The target is a DUF370 domain-containing protein from Bacillota.

Target sequence: MFLHLGADVMIPKQDIIAILDVYTGLVDPTRDFLKMARSQGLVETIGEEEKVRTYVITTDAVYLSPISCGTLKKRAGVSQPGRIDM

Starting minibinder: DNNGKIVTVDTLRAFLEANLKIAKDIKKLISDKTSKKMKKLLKKFVKMLKKSAKEYKKLMKALGGGSFLNQ

In silico complex, binder last:
């Protein structure tokens, strides 16, 4: 019952709180949240920063994934807890 | 030439609703499994999303200030 976020990173689906498109990170509340998360060491970048497509908020960390938001939501089952439409 | 998109009440309403939806979903899913550090951070995020939604609401009132509309 795991979601693959890229490389060898696997997260239990039940630990996922939100899956946000990278364009959501351009909106001030989300950008400020990510800045605070980085300052507290809670951000895990998977692969290269410039290839990040999706922010995956979990119970323990925020993962920056190169896998598209649509693909991750499909894999997670959009009706499951921790999903964000679109 | 007005190549700026007109900001409408409908556009601001969509932003308002998106911010409130994200805030609601996050608040619903915070649990005892959520680490103390992440829980504190997510509560701040929810507050920021709600604050942003209030700003969109103020803009909607300013744009919807069609007080010149007679009944």

Every structure and every effect on binding described here is a computational prediction, not a measurement.

## Trial 1: D1N

Asp1, at the binder's N-terminus, has no steady contact with the target. With D1N, would the binder be expected to hold on more firmly?

Result: Yes, more firmly in the prediction, and D1N is carried forward. Asn1 makes no steady contact either, although binder Lys33 now rests against target Thr59. The contacts do not explain how the mutation helps.

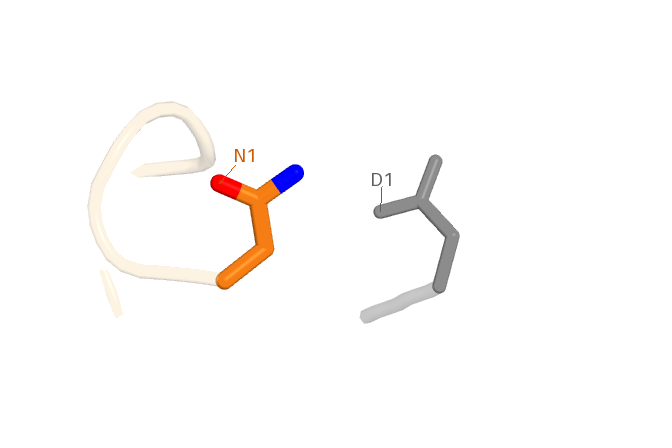
D1N, with the old binder overlaid on the new pose, the old side chain gray and the new one orange; target residues, blue in close-ups, are too distant to appear here. In every panel, a dashed line is a polar contact in that particular model; the text goes by what most predictions agree on, which may be fewer bonds.

## Trial 2: L42V

Leu42, in the binder's second helix, packs against target Ile17, Phe33 and Ile57. Is the L42V variant predicted to bind worse?

Result: Yes, it is predicted to bind worse than the running best. Val42 loses Ile17 and only grazes Phe33 and Ile57. Valine is probably too short to fill this hydrophobic patch.

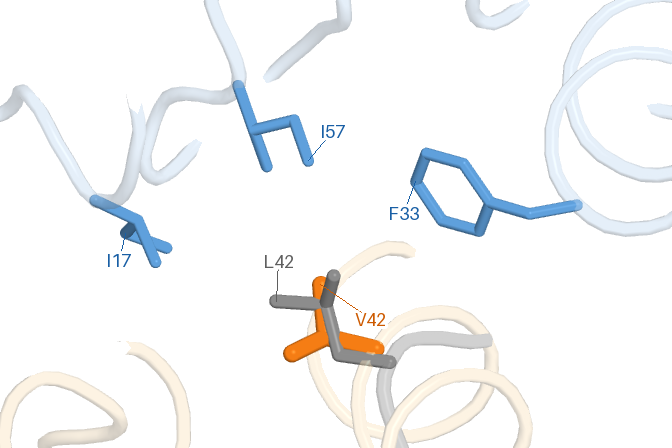
L42V beside target Ile17, Phe33 and Ile57.

## Trial 3: F15Y/L49K

Phe15, in the binder's first helix, lies against target Gly25, while Leu49 in the second meets target Pro29. Would F15Y/L49K be expected to bind better or worse than the running best?

Result: Far worse, by prediction. The binder can no longer be placed reliably on the target, so its new contacts are unknown. Adding polar groups at nonpolar contacts may be costly, but neither mutation can be singled out.

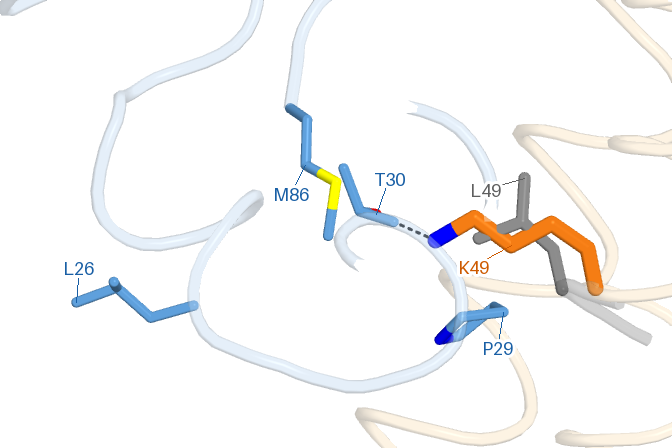
L49K with target Leu26, Pro29, Thr30 and Met86.

## Trial 4: D25P

Asp25, in the binder's first helix, just brushes target Asp85. Does D25P improve predicted binding, or is it a liability?

Result: It's a predicted liability. Pro25 has no steady target contact. Proline lacks the backbone NH that a helix uses for hydrogen bonding, so a disturbed helix is a likelier cause than the loss of that faint contact.

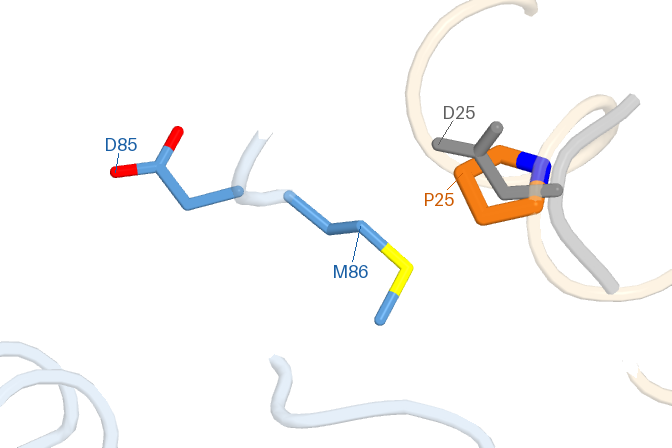
D25P near target Asp85 and Met86.

## Trial 5: K37Q

Lys37, early in the binder's second helix, lightly touches target Gln40 and Leu42. How does predicted affinity change with K37Q?

Result: Predicted affinity holds steady, and Lys37 stays. Gln37 hydrogen bonds to the backbone and side chain of target Gln40 and packs against target Leu42, but binder Lys44 loses target Met36. The gains and the loss may cancel.

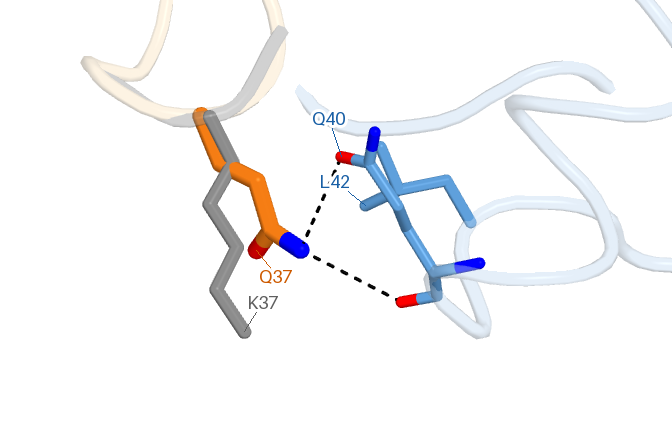
K37Q beside target Gln40 and Leu42.

## Trial 6: S52T

Ser52, in the binder's second helix, sits against target Pro29. Is it correct to say that S52T outperforms the running best in modelled binding?

Result: No, modelled binding is on par, and Ser52 stays. Thr52 meets the same proline, so its extra methyl group appears to add little.

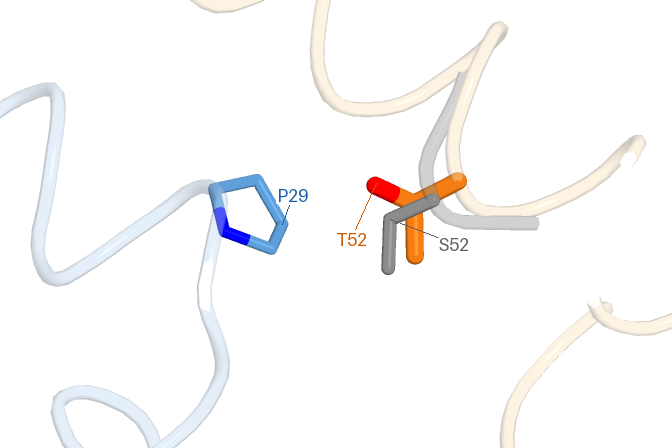
S52T next to target Pro29.

## Trial 7: S35N/L41A

Ser35, in the loop between the binder's helices, hydrogen bonds to the backbone of target Thr59 through both its backbone and its side chain. Leu41, in the second helix, contacts target Phe33, Met36 and Ala37. Would S35N/L41A give a firmer predicted hold?

Result: No, the predicted hold is less firm. Asn35 loses those hydrogen bonds, and Ala41 only skims target Phe33, Met36 and Leu42. Binder Lys33 also loses target Thr59, and binder Leu42 loses target Ile57. A loosened loop, thinner hydrophobic packing or both could be responsible.

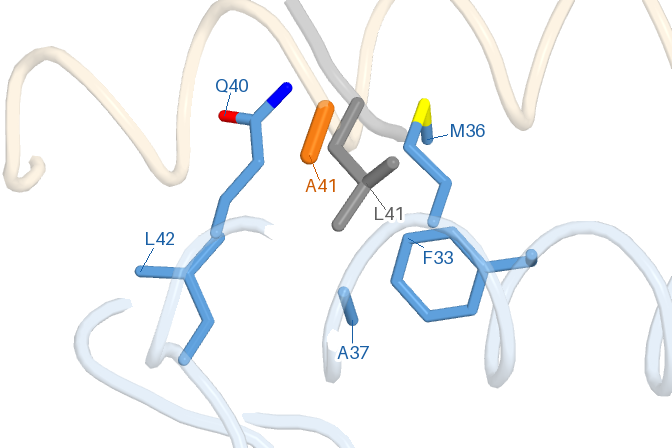
L41A with target Phe33, Met36, Ala37, Gln40 and Leu42.

## Trial 8: K33M

Lys33, in the same binder loop, forms a salt bridge with target Asp15 and leans on target Thr59. Is the K33M variant expected to bind worse?

Result: Yes, predicted binding is far worse. Met33 packs against target Ile17 and Thr59 but has no charge to pair with Asp15. Binder Thr34 and Ser35 lose their packing and backbone hydrogen bond to Thr59, respectively, suggesting that the salt bridge helps seat the whole loop in this pose.

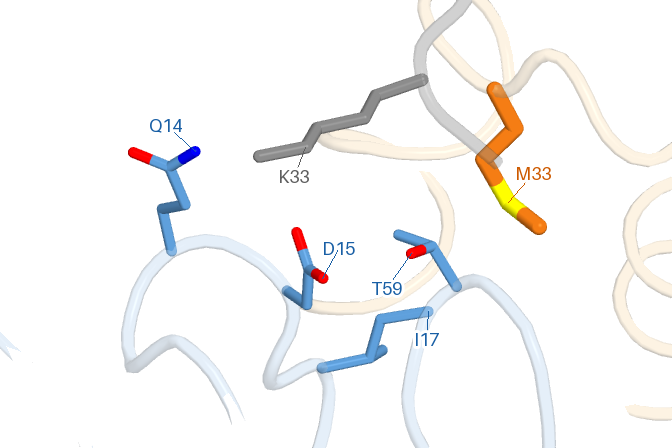
K33M among target Gln14, Asp15, Ile17 and Thr59.

## Trial 9: D25R

Back in the binder's first helix, Asp25 makes only glancing contact with target Asp85. Would D25R be predicted to bind better or worse than the running best?

Result: Neither; predicted binding is about the same, and the mutation is not kept. Arg25 packs against Asp85, but no salt bridge appears, which may be why reversing the charge brings no clear benefit.

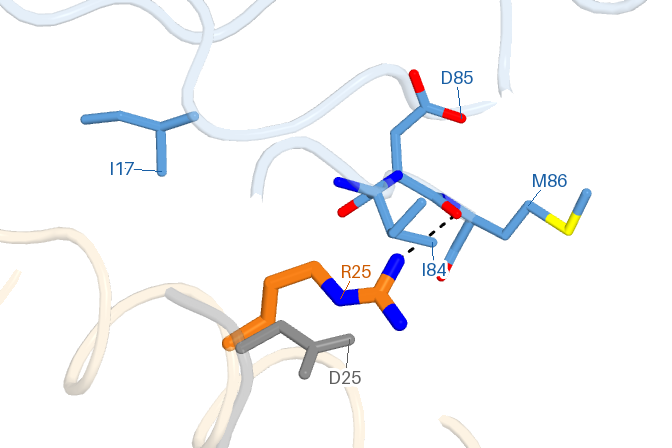
D25R with target Ile17, Ile84, Asp85 and Met86.

## Trial 10: L41W

Binder Leu41 rests on a target helix at Phe33, Met36 and Ala37. Does L41W help or hurt computed binding?

Result: It hurts computed binding. Trp41 keeps those partners, reaches target Leu42, Ile57 and Val62, and hydrogen bonds to the backbone of Phe33. However, binder Leu42 loses target Phe33, and binder Phe45 loses target Pro29 and Thr30. The bulky ring seems to gain its contacts at its neighbors' expense.

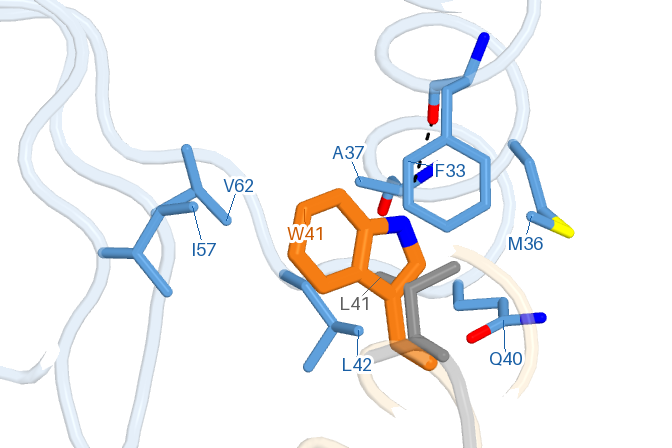
L41W among target Phe33, Met36, Ala37, Leu42, Ile57 and Val62.

## Trial 11: T8V/D25E

Thr8, in the binder's strand, has no steady target contact, and helical Asp25 grazes target Asp85. What happens to predicted affinity with T8V/D25E?

Result: Predicted affinity rises sharply, and both mutations join D1N in the running best. The binder shifts on the target. Val8 packs against target Ile19 and Lys73, binder Ile6 meets target Ile16 and Ile19, and binder Val7 forms a backbone hydrogen bond with target Ile17. Glu25 has no steady contact, and binder Ile22, Ile26 and Lys33 lose target Leu20, Ile17 and Thr59, respectively.

Replacing threonine's hydroxyl with a methyl plausibly helps the binder's strand pair with a hydrophobic target strand. The mutations arrive together, though, so neither can take sole credit.

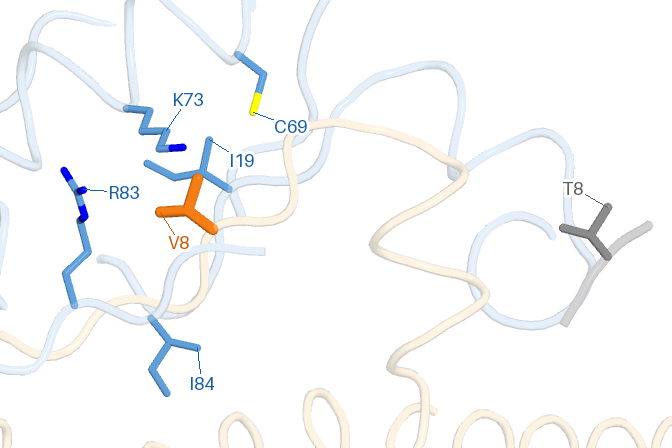
T8V with target Ile19, Cys69, Lys73, Arg83 and Ile84, the old binder overlaid on the new pose.

## Trial 12: K44S

Lys44, in the binder's second helix, lies against target Met36. Is it fair to say that K44S beats the running best in predicted binding?

Result: No, the predictions are on par, and Lys44 stays. Ser44 hardly reaches Met36, and binder Met48 loses that residue too. These contacts appear to be dispensable.

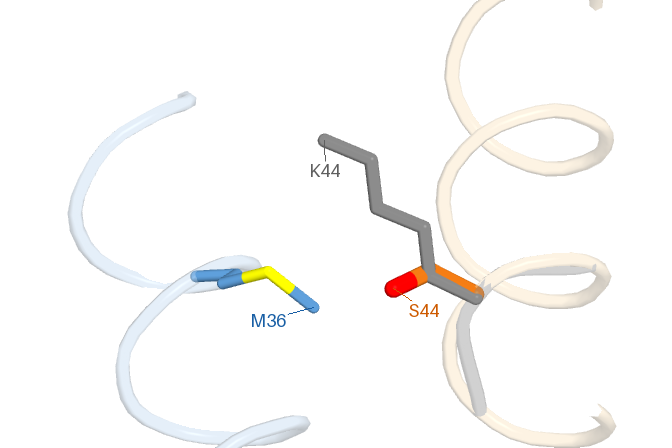
K44S beside target Met36.

## Trial 13: L41V

In the shifted pose, binder Leu41 still contacts target Phe33, Met36 and Ala37. With L41V, would the modelled binder hold on more firmly?

Result: No, it is predicted to hold about as firmly, and Leu41 stays. Val41 keeps Phe33 and Met36 and trades Ala37 for target Leu42, while binder Leu42 picks up target Ile57. A medium-sized hydrophobic side chain seems sufficient here.

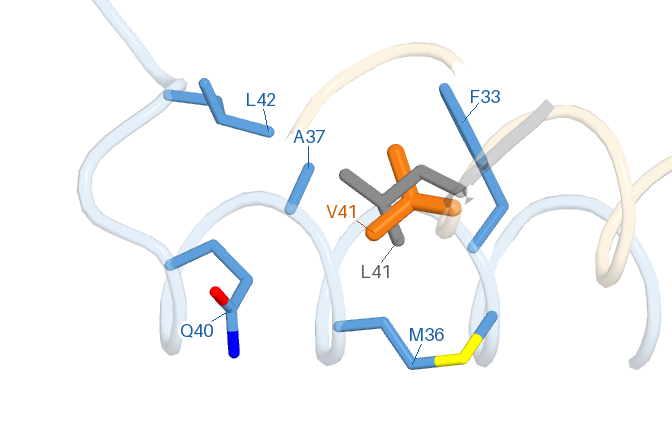
L41V with target Phe33, Met36, Ala37, Gln40 and Leu42.

## Trial 14: G4I/L41K

Gly4, in the binder's opening loop, brushes target Gln80, while binder Leu41 covers target Phe33, Met36 and Ala37. Is G4I/L41K predicted to bind worse?

Result: Yes, far worse in the prediction, with no dependable arrangement of the complex. Lysine would bring a charge to a hydrophobic patch, and isoleucine could restrict a loop that glycine leaves flexible. The trial cannot separate these possibilities.

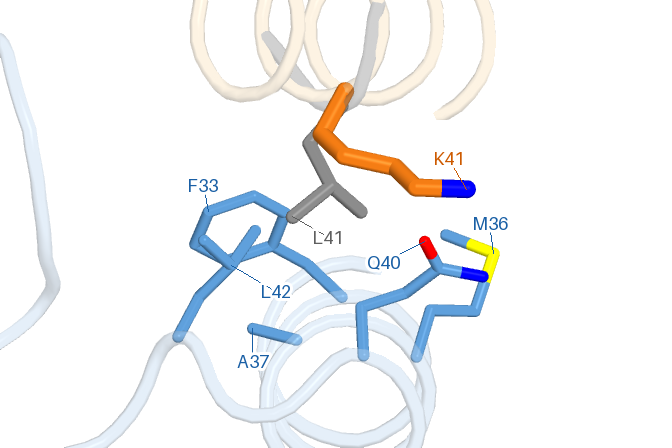
L41K with target Phe33, Met36, Ala37, Gln40 and Leu42.

## Trial 15: A18V

Ala18, in the binder's first helix, touches the target's terminal Met86. Should we expect A18V to bind better or worse than the running best?

Result: It is predicted to bind far worse. Val18 loses Met86 and only skims target Gly82, even though binder Leu42 and Phase45 gain target Ile57. Valine branches right next to the backbone, a shape that may fit poorly between this helix and the target's tail.

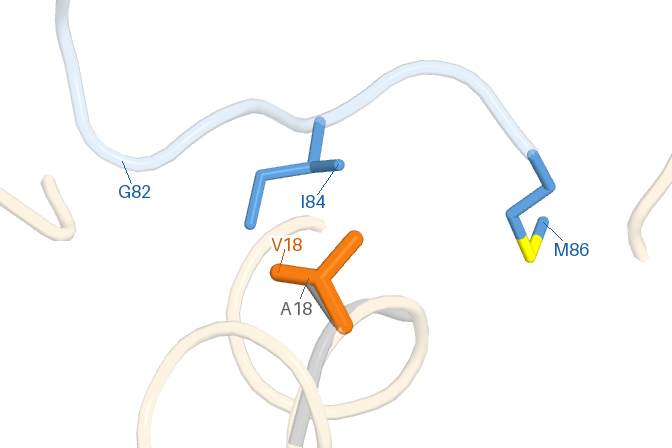
A18V near target Gly82, Ile84 and Met86.

## Trial 16: I6D

Ile6, in the binder's strand, nestles against target Ile16, Ala18 and Ile19. Does I6D improve modelled binding, or is it a liability?

Result: It's a large liability for modelled binding. Asp6 has no steady contact, the pose shifts, and binder Val7 loses its backbone hydrogen bonds to target Ile17 and Ile19. A carboxylate is costly to bury against nonpolar side chains, which probably undoes the strand pairing.

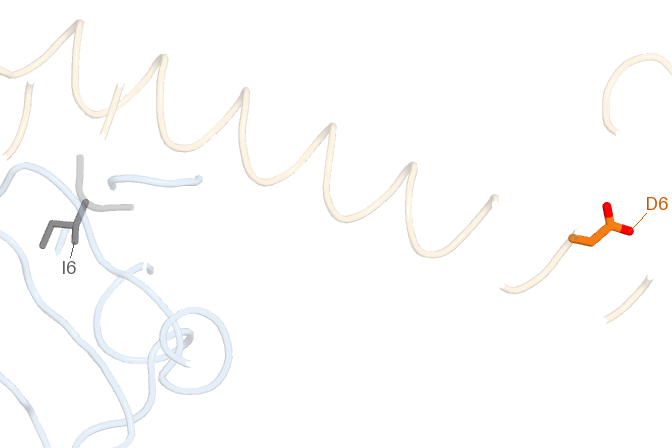
I6D, with the old binder overlaid on the new pose and no target residue near enough to draw.

## Trial 17: A18N

The running best still has Ala18 in its first helix, against target Met86. How does predicted affinity respond to A18N?

Result: Predicted affinity rises, and A18N is carried forward. Asn18 keeps the Met86 contact that valine loses. Asparagine branches farther from the backbone, so shape may matter more than size here, but no new contact explains its advantage over alanine.

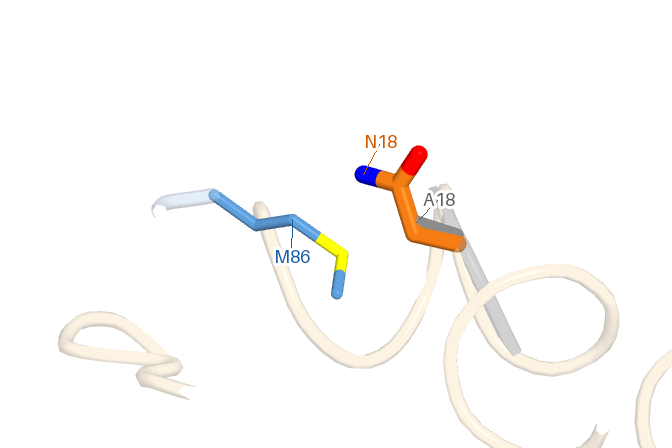
A18N beside target Met86.

## Trial 18: S35A

Binder Ser35, in the loop between the helices, shares a backbone hydrogen bond with target Thr59. Is it true that S35A outperforms the running best in computed binding?

Result: No, computed binding is on par, and Ser35 stays. Ala35 keeps the same backbone bond, so the serine hydroxyl seems unnecessary in this pose.

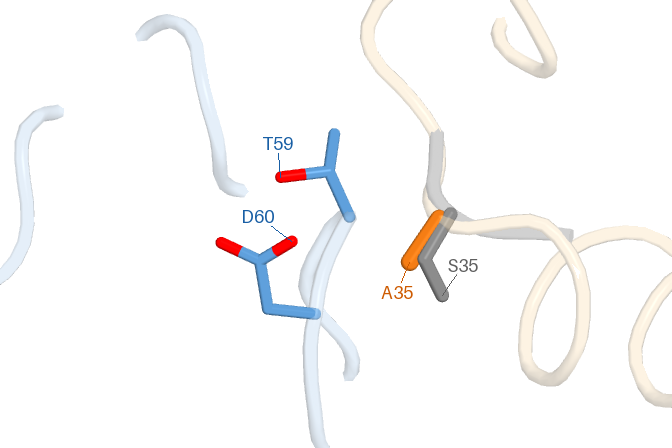
S35A next to target Thr59 and Asp60.

## The overall best design

The best design carries D1N/T8V/A18N/D25E. It is predicted to bind far better than the starting design, and its interface is modelled with confidence.

Final sequence: NNNGKIVVVDTLRAFLENNLKIAKEIKKLISDKTSKKMKKLLKKFVKMLKKSAKEYKKLMKALGGGSFLNQ

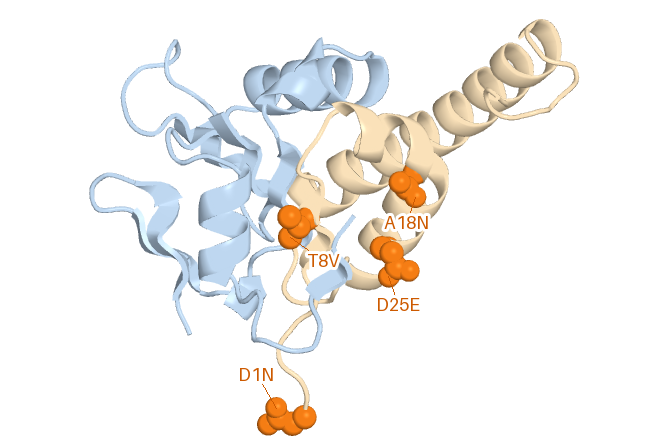
The whole final complex, with the target pale blue, the binder pale orange and the side chains that differ from the start as orange spheres.

## What this target wants from a binder

The predictions favor a hydrophobic binder strand paired with the target's strand from Ile17 to Asp21. Binder Val7 and Val9 supply the backbone hydrogen bonds, Ile6 and Val8 pack around target Ile19, and binder Asp10 forms a salt bridge with target Lys73.

They also favor a nonpolar face on the binder's second helix, where Met38, Leu41, Leu42, Phe45, Met48 and Leu49 cover the surface around target Pro29, Phe33, Met36 and Val62. Position 41 suits leucine or valine, while position 42 does better with leucine's reach.

On the binder's first helix, position 18 faces target Met86 and does best with asparagine among the residues tried. The loop after that helix holds target Thr59 through the backbone of position 35, where serine or alanine serves. Binder positions 37, 44 and 52 tolerate the polar substitutions tested.

The predictions argue against aspartate at binder position 6, valine at 18, proline at 25, tryptophan at 41 and, at least in the earlier pose, losing the salt bridge from Lys33 to target Asp15. Lysine at 41 or 49 also looks risky, although each appears only alongside another mutation.